# Design review: a minibinder against a DUF3231 family protein

The target is a DUF3231 family protein from Mesobacillus.

Target sequence: MDMENNHVHIKLTTAEIATLWRTYIQNTAVRCFYKYFLQYLQDEEIKSIIKETVVLVETVIGKVETIFEKENFPIPKGFSDKDIDLSAPALYTDLFALSFLYRGGQVIIPQYANTLSRVTRIDIYNFYGVFKQ

Starting binder: ESPDVRALRYFLNRGYTKSEIKELLNNAKPFFGFLFPYLIKKYKDADDDSKESILSLLPFLLPIFLNDDDLDESIDKVRND

This is the structural model for those sequences.
């Protein structure tokens, strides 16, 4: 395809764009849940675990945004602080928030591992490969 | 230690049984009253690519059972750590 290194830019494939969009949507939605949980959680250990996960989620969101910006692709609208009502009463227990975190990890890790078979560009491959462990 | 391991250790340190942990992890009732109507509306208004992305949230929201053998192994690993 572009075996000549003449400053040729390798375009994202349709599959790579789709998986990056899915990643962005999922992580922005999960971030909204975690931001909401953190407004009312009482258990300091559960709060610590969720805060650590938010740092990871923010990192993923930022990396996807950077990839789309470099490719001049529009960043999906996703979920944002406008989708959170911080004045809402606490609807979920501390234990539910922790269960949501664990279930989310069990969904995400195999999903990213399966994506490796569908991506060809090395930076996208390496992006998803970091979650294999 | 990963957040997933920290979560299992939290439950084990407080005396939850494997059965109780599995029951907590499979509870999705709190999502039905508030989030599903919103997601349905957002799905109906979305283009085809966005529709697929919104559907990708379902595993986080719907009741799924975890593989019992994998969960048992994960719990035992943390317990013996």
């Amino acid at each position: 395809m572009d075996m000549e290194n003449n400053h040729v830019h390798i375009k994202l494939t349709t599959a790579e764009i789709a998986t990056l969009w899915r990643t962005y949507i999922q992580n922005t939605a999960v971030r909204c849940f975690y931001k909401y949980f953190l407004q009312y959680l009482q258990d300091e250990e559960i709060k610590s675990i969720i805060k650590e996960t938010v740092v990871l989620v923010e990192t993923v969101i930022g990396k996807v945004e950077t990839i789309f910006e470099k490719e001049n692709f529009p960043i999906p609208k996703g979920f944002s602080d406008k989708d959170i009502d911080l004045s809402a009463p606490a609807l979920y227990t501390d234990l539910f928030a922790l269960s949501f975190l664990y279930r989310g990890g069990q969904v995400i890790i195999p999903q990213y591992a399966n994506t490796l078979s569908r991506v060809t560009r090395i930076d996208i491959y390496n992006f998803y490969g970091v979650f294999k462990q | 230690e990963s957040p997933d391991v920290r979560a299992l250790r939290y439950f084990l340190n407080r005396g939850y049984t494997k059965s109780e942990i599995k029951e907590l992890l499979n509870n999705a009732k709190p999502f039905f009253g508030f989030l599903f109507p919103y997601l349905i509306k957002k799905y109906k208004d979305a283009d085809d690519d966005s529709k697929e992305s919104i559907l990708s949230l379902l595993p986080f929201l719907l009741p799924i059972f975890l593989n019992d053998d994998d969960l048992d192994e994960s719990i035992d690993k943390v317990r013996n750590d």

All structures and binding outcomes described here are computed predictions, not laboratory measurements.

## 1. Ser53 to Lys, Ser56 to Ala, Pro59 to Glu and Asp69 to Ser

The starting binder serves as the first template, the design a variant is built from and compared with. In its helix 4, Ser53 rests on target Ile25, Ser56 makes a backbone hydrogen bond to target Gln26, and Pro59 touches target Val107. Loop residue Asp69 has no stable contact.

Predicted binding is greatly improved, and this variant becomes the template. Lys53 lies against target Trp21, Ile25 and Phe79 and hydrogen-bonds to the target backbone at Lys77. Ala56 keeps its backbone bond and adds target Trp21, Glu59 forms a salt bridge with target Arg22, and Ser69 meets target Arg103. Better nonpolar coverage and charge pairing may both help, but no single mutation can take the credit.

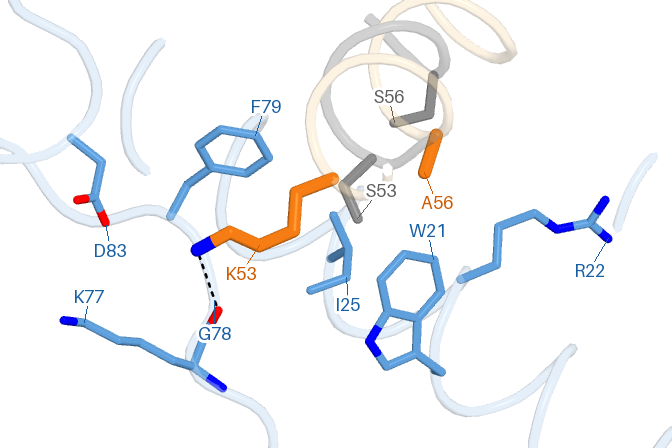
Ser53 to Lys and Ser56 to Ala near target Trp21, Ile25, Lys77 and Phe79, with the old binder overlaid on the new pose, old side chains gray, new ones orange and target residues blue. Dashes in these pictures mark polar contacts in a single prediction; the discussion ignores those that don't recur across predictions.

## 2. Leu57 to Met

Binder Leu57, in helix 4, sits against target Ala29, Phe33 and Phe79. With methionine, predicted binding is essentially unchanged, and the template stays. Met57 retains those partners and also reaches target Ile84, suggesting that this hydrophobic patch accepts either aliphatic side chain.

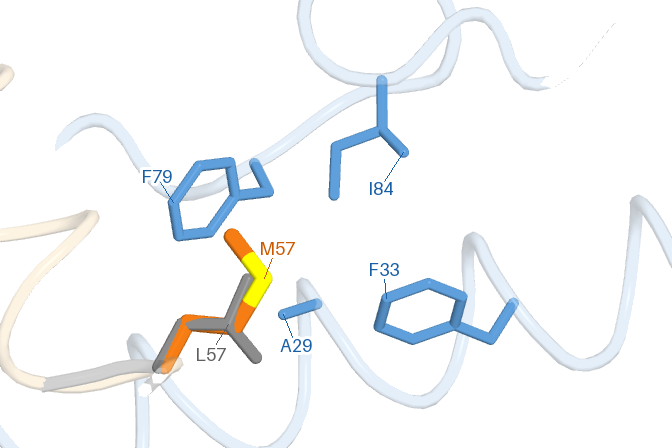
Leu57 to Met beside target Ala29, Phe33, Phe79 and Ile84.

## 3. Lys53 to Ser

This mutation restores the starting residue where binder Lys53 covers target Trp21, Ile25 and Phe79 and bonds to the backbone of target Lys77. Predicted affinity falls, so lysine is retained. Ser53 still touches Ile25 and Phe79 but loses Trp21 and the hydrogen bond. The reversion shows that lysine contributes in this template, plausibly through its reach and charged tip.

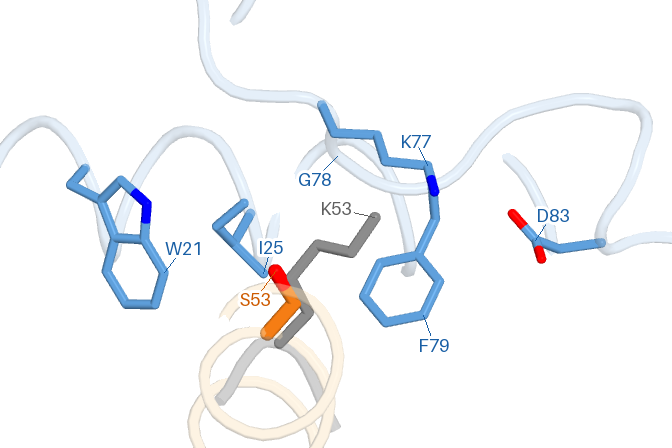
Lys53 to Ser with target Trp21, Ile25, Lys77 and Phe79.

## 4. Leu35 to Trp, Tyr38 to Leu, Glu59 to Trp and Ser69 to Gln

In binder helix 3, Leu35 touches target Phe33, while Tyr38 contacts target Ile84 and bonds to the backbone of target Asp85. Binder Glu59 pairs with target Arg22, and binder Ser69 meets target Arg103.

The variant comes out behind in the prediction and is dropped. Trp35 spreads across target Phe33, Phe37, Tyr92, Phe96 and Phe100, and Gln69 adds target Gln106. However, Leu38 has no lasting contact, and Trp59 leans on Arg22 without a salt bridge. The lost polar interactions may outweigh the added aromatic packing, though the individual effects cannot be separated.

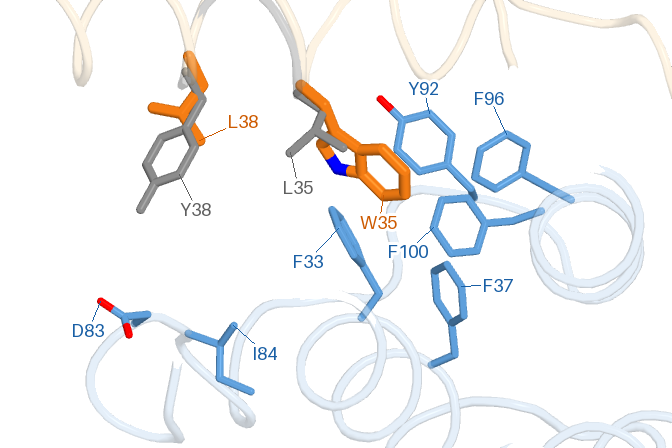
Leu35 to Trp and Tyr38 to Leu among target Phe33, Phe37, Ile84, Tyr92, Phe96 and Phe100.

## 5. Leu25 to Glu

Binder Leu25, in helix 2, nestles against target Ser99, Tyr102 and Arg103, with a backbone hydrogen bond to the arginine. Predicted binding is reduced, and leucine stays. Glu25 forms a salt bridge with Arg103 but leaves Ser99 and Tyr102, while binder Asn26 loses its bond to Arg103. The charge pair probably cannot repay the lost packing and the cost of stripping water from a carboxylate.

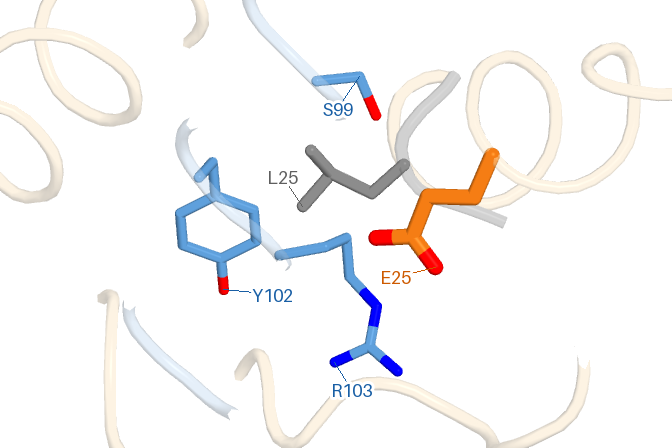
Leu25 to Glu next to target Ser99, Tyr102 and Arg103.

## 6. Tyr16 to Phe

Tyr16, in a binder loop, only grazes target Leu95. Removing its hydroxyl leaves predicted affinity about level, and the template is kept. Phe16 settles against Leu95, but this peripheral contact appears to count for little.

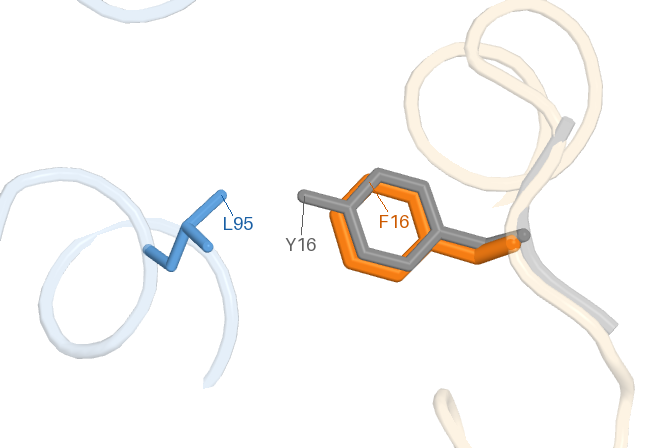
Tyr16 to Phe beside target Leu95.

## 7. Ala7 to Tyr, Lys53 to Met, Leu57 to Glu and Asp68 to Glu

Ala7, in binder helix 1, fits against target Leu98 and Tyr102. Binder Lys53 and Leu57 cover the target surface formed by Trp21, Ile25, Ala29, Phe33 and Phe79, and binder loop residue Asp68 brushes target Arg103.

Predicted affinity falls sharply, and the variant is discarded. No reliable bound arrangement emerges, so its contacts cannot be described. A charge on the hydrophobic patch at position 57, crowding at position 7 and the loss of Lys53 are all plausible causes, none isolated here.

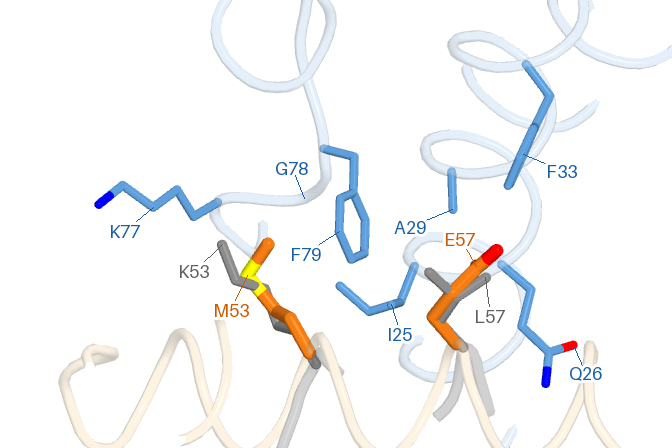
Lys53 to Met and Leu57 to Glu with target Ile25, Ala29, Phe33, Lys77 and Phe79.

## 8. Asp4 to Gln

Near the start of binder helix 1, Asp4 touches target Tyr102. Glutamine comes out ahead in the prediction and enters the template. Gln4 keeps Tyr102, reaches target Gly105 and hydrogen-bonds to the backbone of target Leu101. A longer, neutral side chain probably suits this spot, and its amide can donate a hydrogen bond where aspartate cannot.

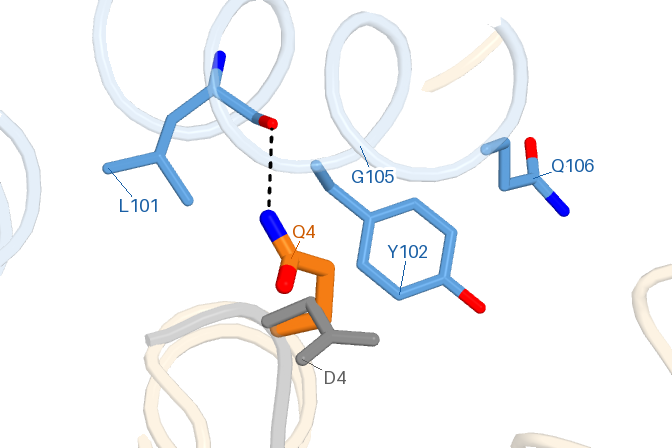
Asp4 to Gln near target Leu101, Tyr102, Gly105 and Gln106.

## 9. Asp49 to Glu

Asp49, in binder helix 4, has no persistent target partner. Predicted binding is about the same with glutamate, so aspartate remains. Glu49 just skims target Lys77, apparently too loosely for the opposite charges to matter.

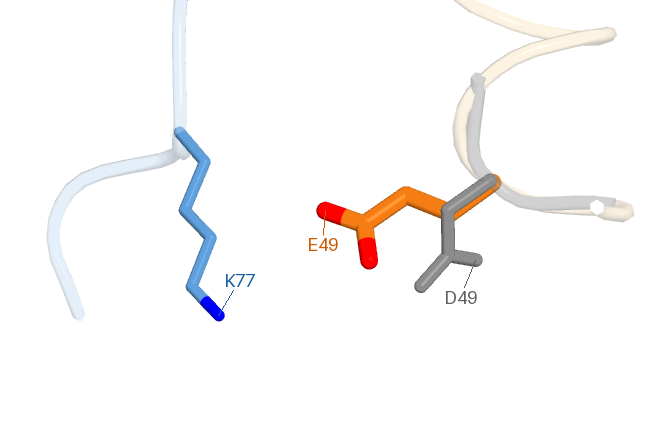
Asp49 to Glu with target Lys77.

## 10. Lys53 to Tyr

In the current template, Lys53 lies on target Ile25 and Phe79 and bonds to the backbone of target Lys77. Tyrosine reduces predicted binding and is not adopted. Yet Tyr53 keeps those interactions, adds packing against target Trp21, Lys77 and Gly78, and bonds to the Gly78 backbone.

These local contacts do not explain the result. Lysine's charge or flexibility may matter, as may the loss of hydrogen bonds from binder Tyr38 and Lys42 to the target backbone at Asp85 and Asp83.

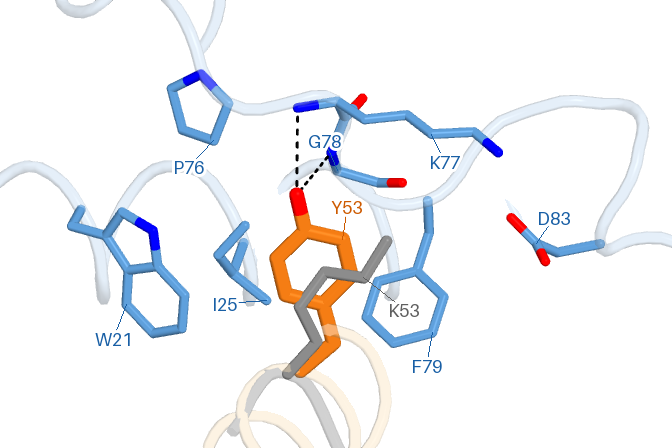
Lys53 to Tyr among target Trp21, Ile25, Lys77, Gly78 and Phe79.

## 11. Ser50 to Asp

Ser50, in binder helix 4, makes no sustained contact with the target. The variant draws roughly level in the prediction, leaving the template in place. Asp50 finds no partner either, which likely explains why the added charge is tolerated.

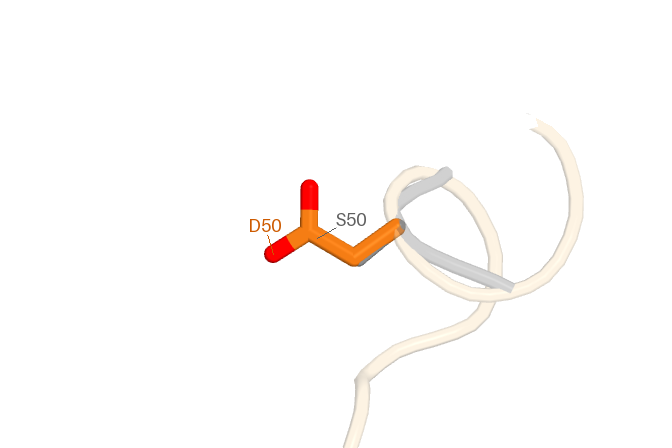
Ser50 to Asp, with no target residue near enough to draw.

## 12. Phe34 to Arg

Binder Phe34, in helix 3, rests on target Leu86, Ala88 and Leu91. Predicted affinity holds about steady, and phenylalanine is kept. Arg34 retains only Leu91, so the ring's wider packing seems dispensable.

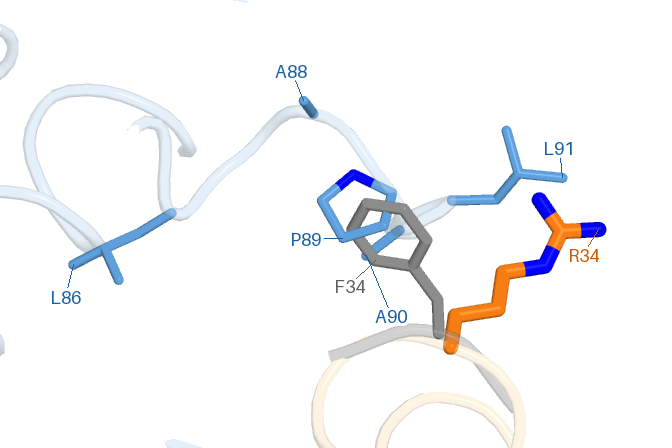
Phe34 to Arg beside target Leu86, Ala88 and Leu91.

## 13. Leu8 to Val

Leu8, in binder helix 1, presses against target Tyr102. With valine, predicted affinity falls, and the template stands. Val8 still touches Tyr102, so the contacts offer no clear explanation. The shorter, beta-branched side chain may fit the ring less closely or support the helix less well.

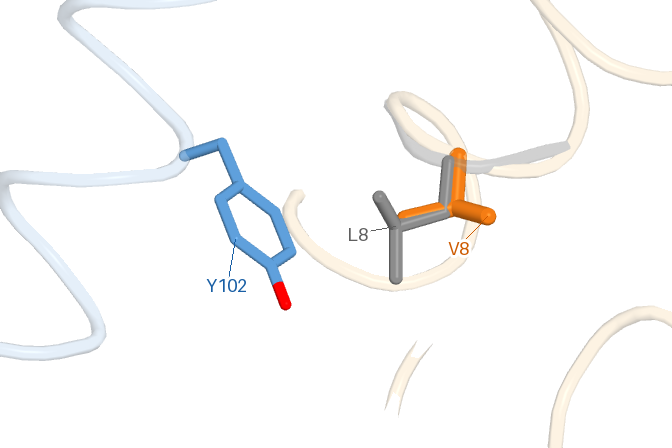
Leu8 to Val against target Tyr102.

## 14. Leu24 to Ser, Leu25 to Met, Lys53 to Trp and Phe65 to Glu

In binder helix 2, Leu24 and Leu25 cover target Leu95, Ser99 and Tyr102, with backbone bonds to target Ser99 and Arg103. In binder helix 4, Lys53 engages target Ile25, Lys77 and Phe79, and Phe65 meets target Phe96 and Phe100.

This combination comes out far behind in the prediction and is set aside. Ser24 bonds to Ser99 but loses Leu95, Met25 loses the bond to Arg103, Trp53 keeps only Ile25, and Glu65 has no stable partner. Lost hydrophobic packing is a likely cause, although the blame cannot be assigned to one mutation.

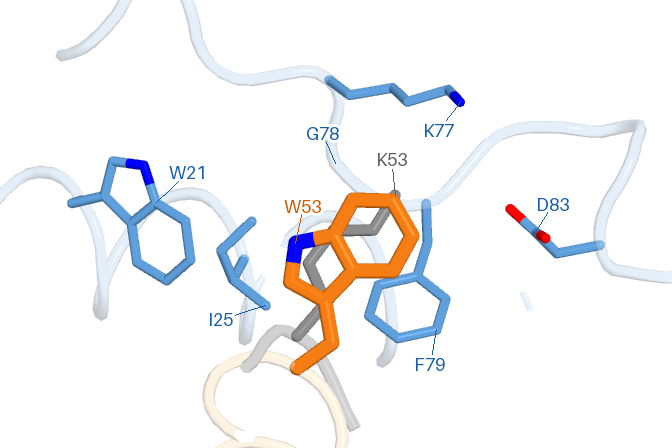
Lys53 to Trp with target Trp21, Ile25, Lys77 and Phe79.

## 15. Tyr38 to Glu

Binder Tyr38, in helix 3, hydrogen-bonds to the backbone of target Asp85. Predicted binding is effectively unchanged, and tyrosine stays. Glu38 makes no regular contact, suggesting that the bond is expendable and that its loss alone is unlikely to explain variant 4.

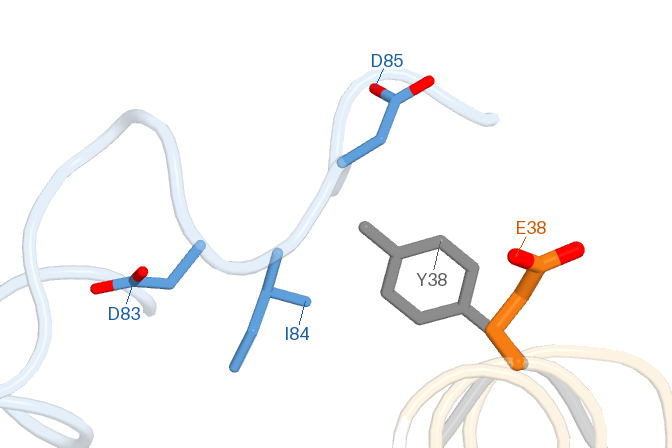
Tyr38 to Glu near target Asp83, Ile84 and Asp85.

## 16. Leu71 to Asn

Leu71, in the binder loop after helix 4, leans on target Tyr102 and Arg103. Predicted affinity rises, and the variant becomes the template. Asn71 hydrogen-bonds to target Tyr102 and Gln106, so an amide probably matches these polar groups better than leucine does. Binder Ile64 and Asn67 also gain backbone bonds to Arg103, but those appear in variant 13 too and seem insufficient alone.

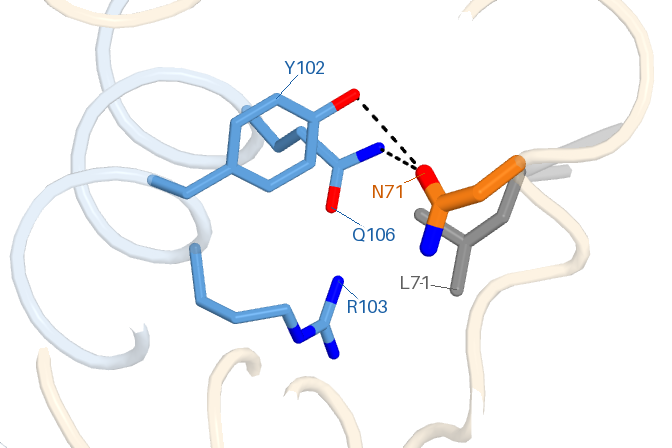
Leu71 to Asn beside target Tyr102, Arg103 and Gln106.

## 17. Leu24 to Lys

Binder Leu24, in helix 2, contacts target Leu95 and makes a backbone bond to target Ser99. Predicted binding is reduced, so leucine is retained. Lys24 preserves both interactions, leaving the cause unclear from its contacts. A charged side chain may simply be a poorer neighbor for nonpolar Leu95.

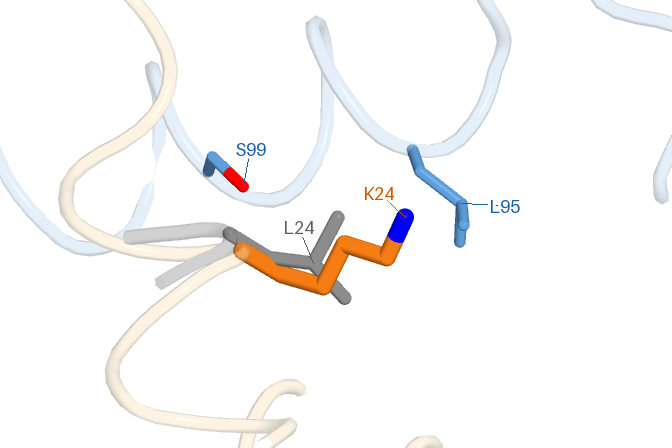
Leu24 to Lys with target Leu95 and Ser99.

## 18. Glu52 to Leu

Glu52, in binder helix 4, lies against target Trp21. The prediction puts leucine about even with it, and the template is unaltered. Leu52 touches the same ring, so extra hydrophobicity appears to offer little here.

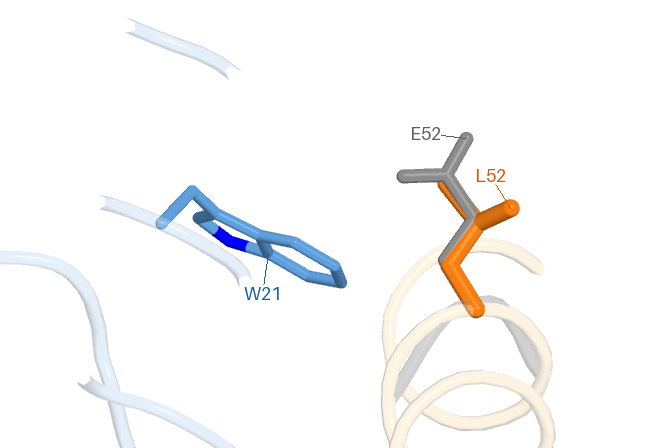
Glu52 to Leu beside target Trp21.

## The resulting design

The best design overall is variant 16, with predicted binding greatly improved over the start and a confidently modelled interface. It carries Asp4 to Gln, Ser53 to Lys, Ser56 to Ala, Pro59 to Glu, Asp69 to Ser and Leu71 to Asn.

Final binder: ESPQVRALRYFLNRGYTKSEIKELLNNAKPFFGFLFPYLIKKYKDADDDSKEKILALLEFLLPIFLNDSDNDESIDKVRND

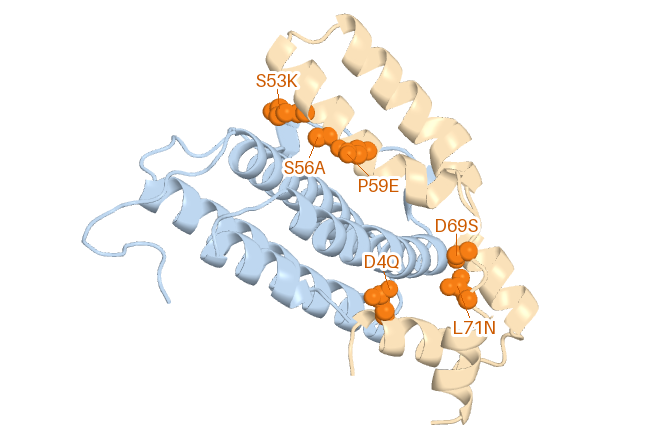
The whole final complex, with the target pale blue, the binder pale orange and side chains that differ from the start as orange spheres.

## What this target wants from a binder

The predictions favor a hydrophobic center with well-placed polar groups around it. Binder Leu8, Leu24 and Leu25 cover the target helix running through Leu95, Ser99 and Tyr102, and each outperforms its single replacement. Position 57 accepts leucine or methionine against target Phe33 and Phe79. Binder Phe60, Leu61 and Phe65 extend the modelled nonpolar core, although none is tested alone.

Around that center, the predictions favor neutral amides at binder positions 4 and 71 near target Tyr102, and lysine over serine or tyrosine at position 53, across target Ile25 and Phe79. Binder Ala56, Ser69 and Glu59, which pairs with target Arg22, are supported only as part of a group. The single substitutions at binder positions 16, 34, 38, 49, 50 and 52 make little predicted difference.

The predictions argue against charged replacements for Leu24 or Leu25, valine at position 8 and, more tentatively, glutamate at positions 57 and 65. They also caution against choosing a side chain merely because it touches more of the target or gains a salt bridge at the expense of existing packing.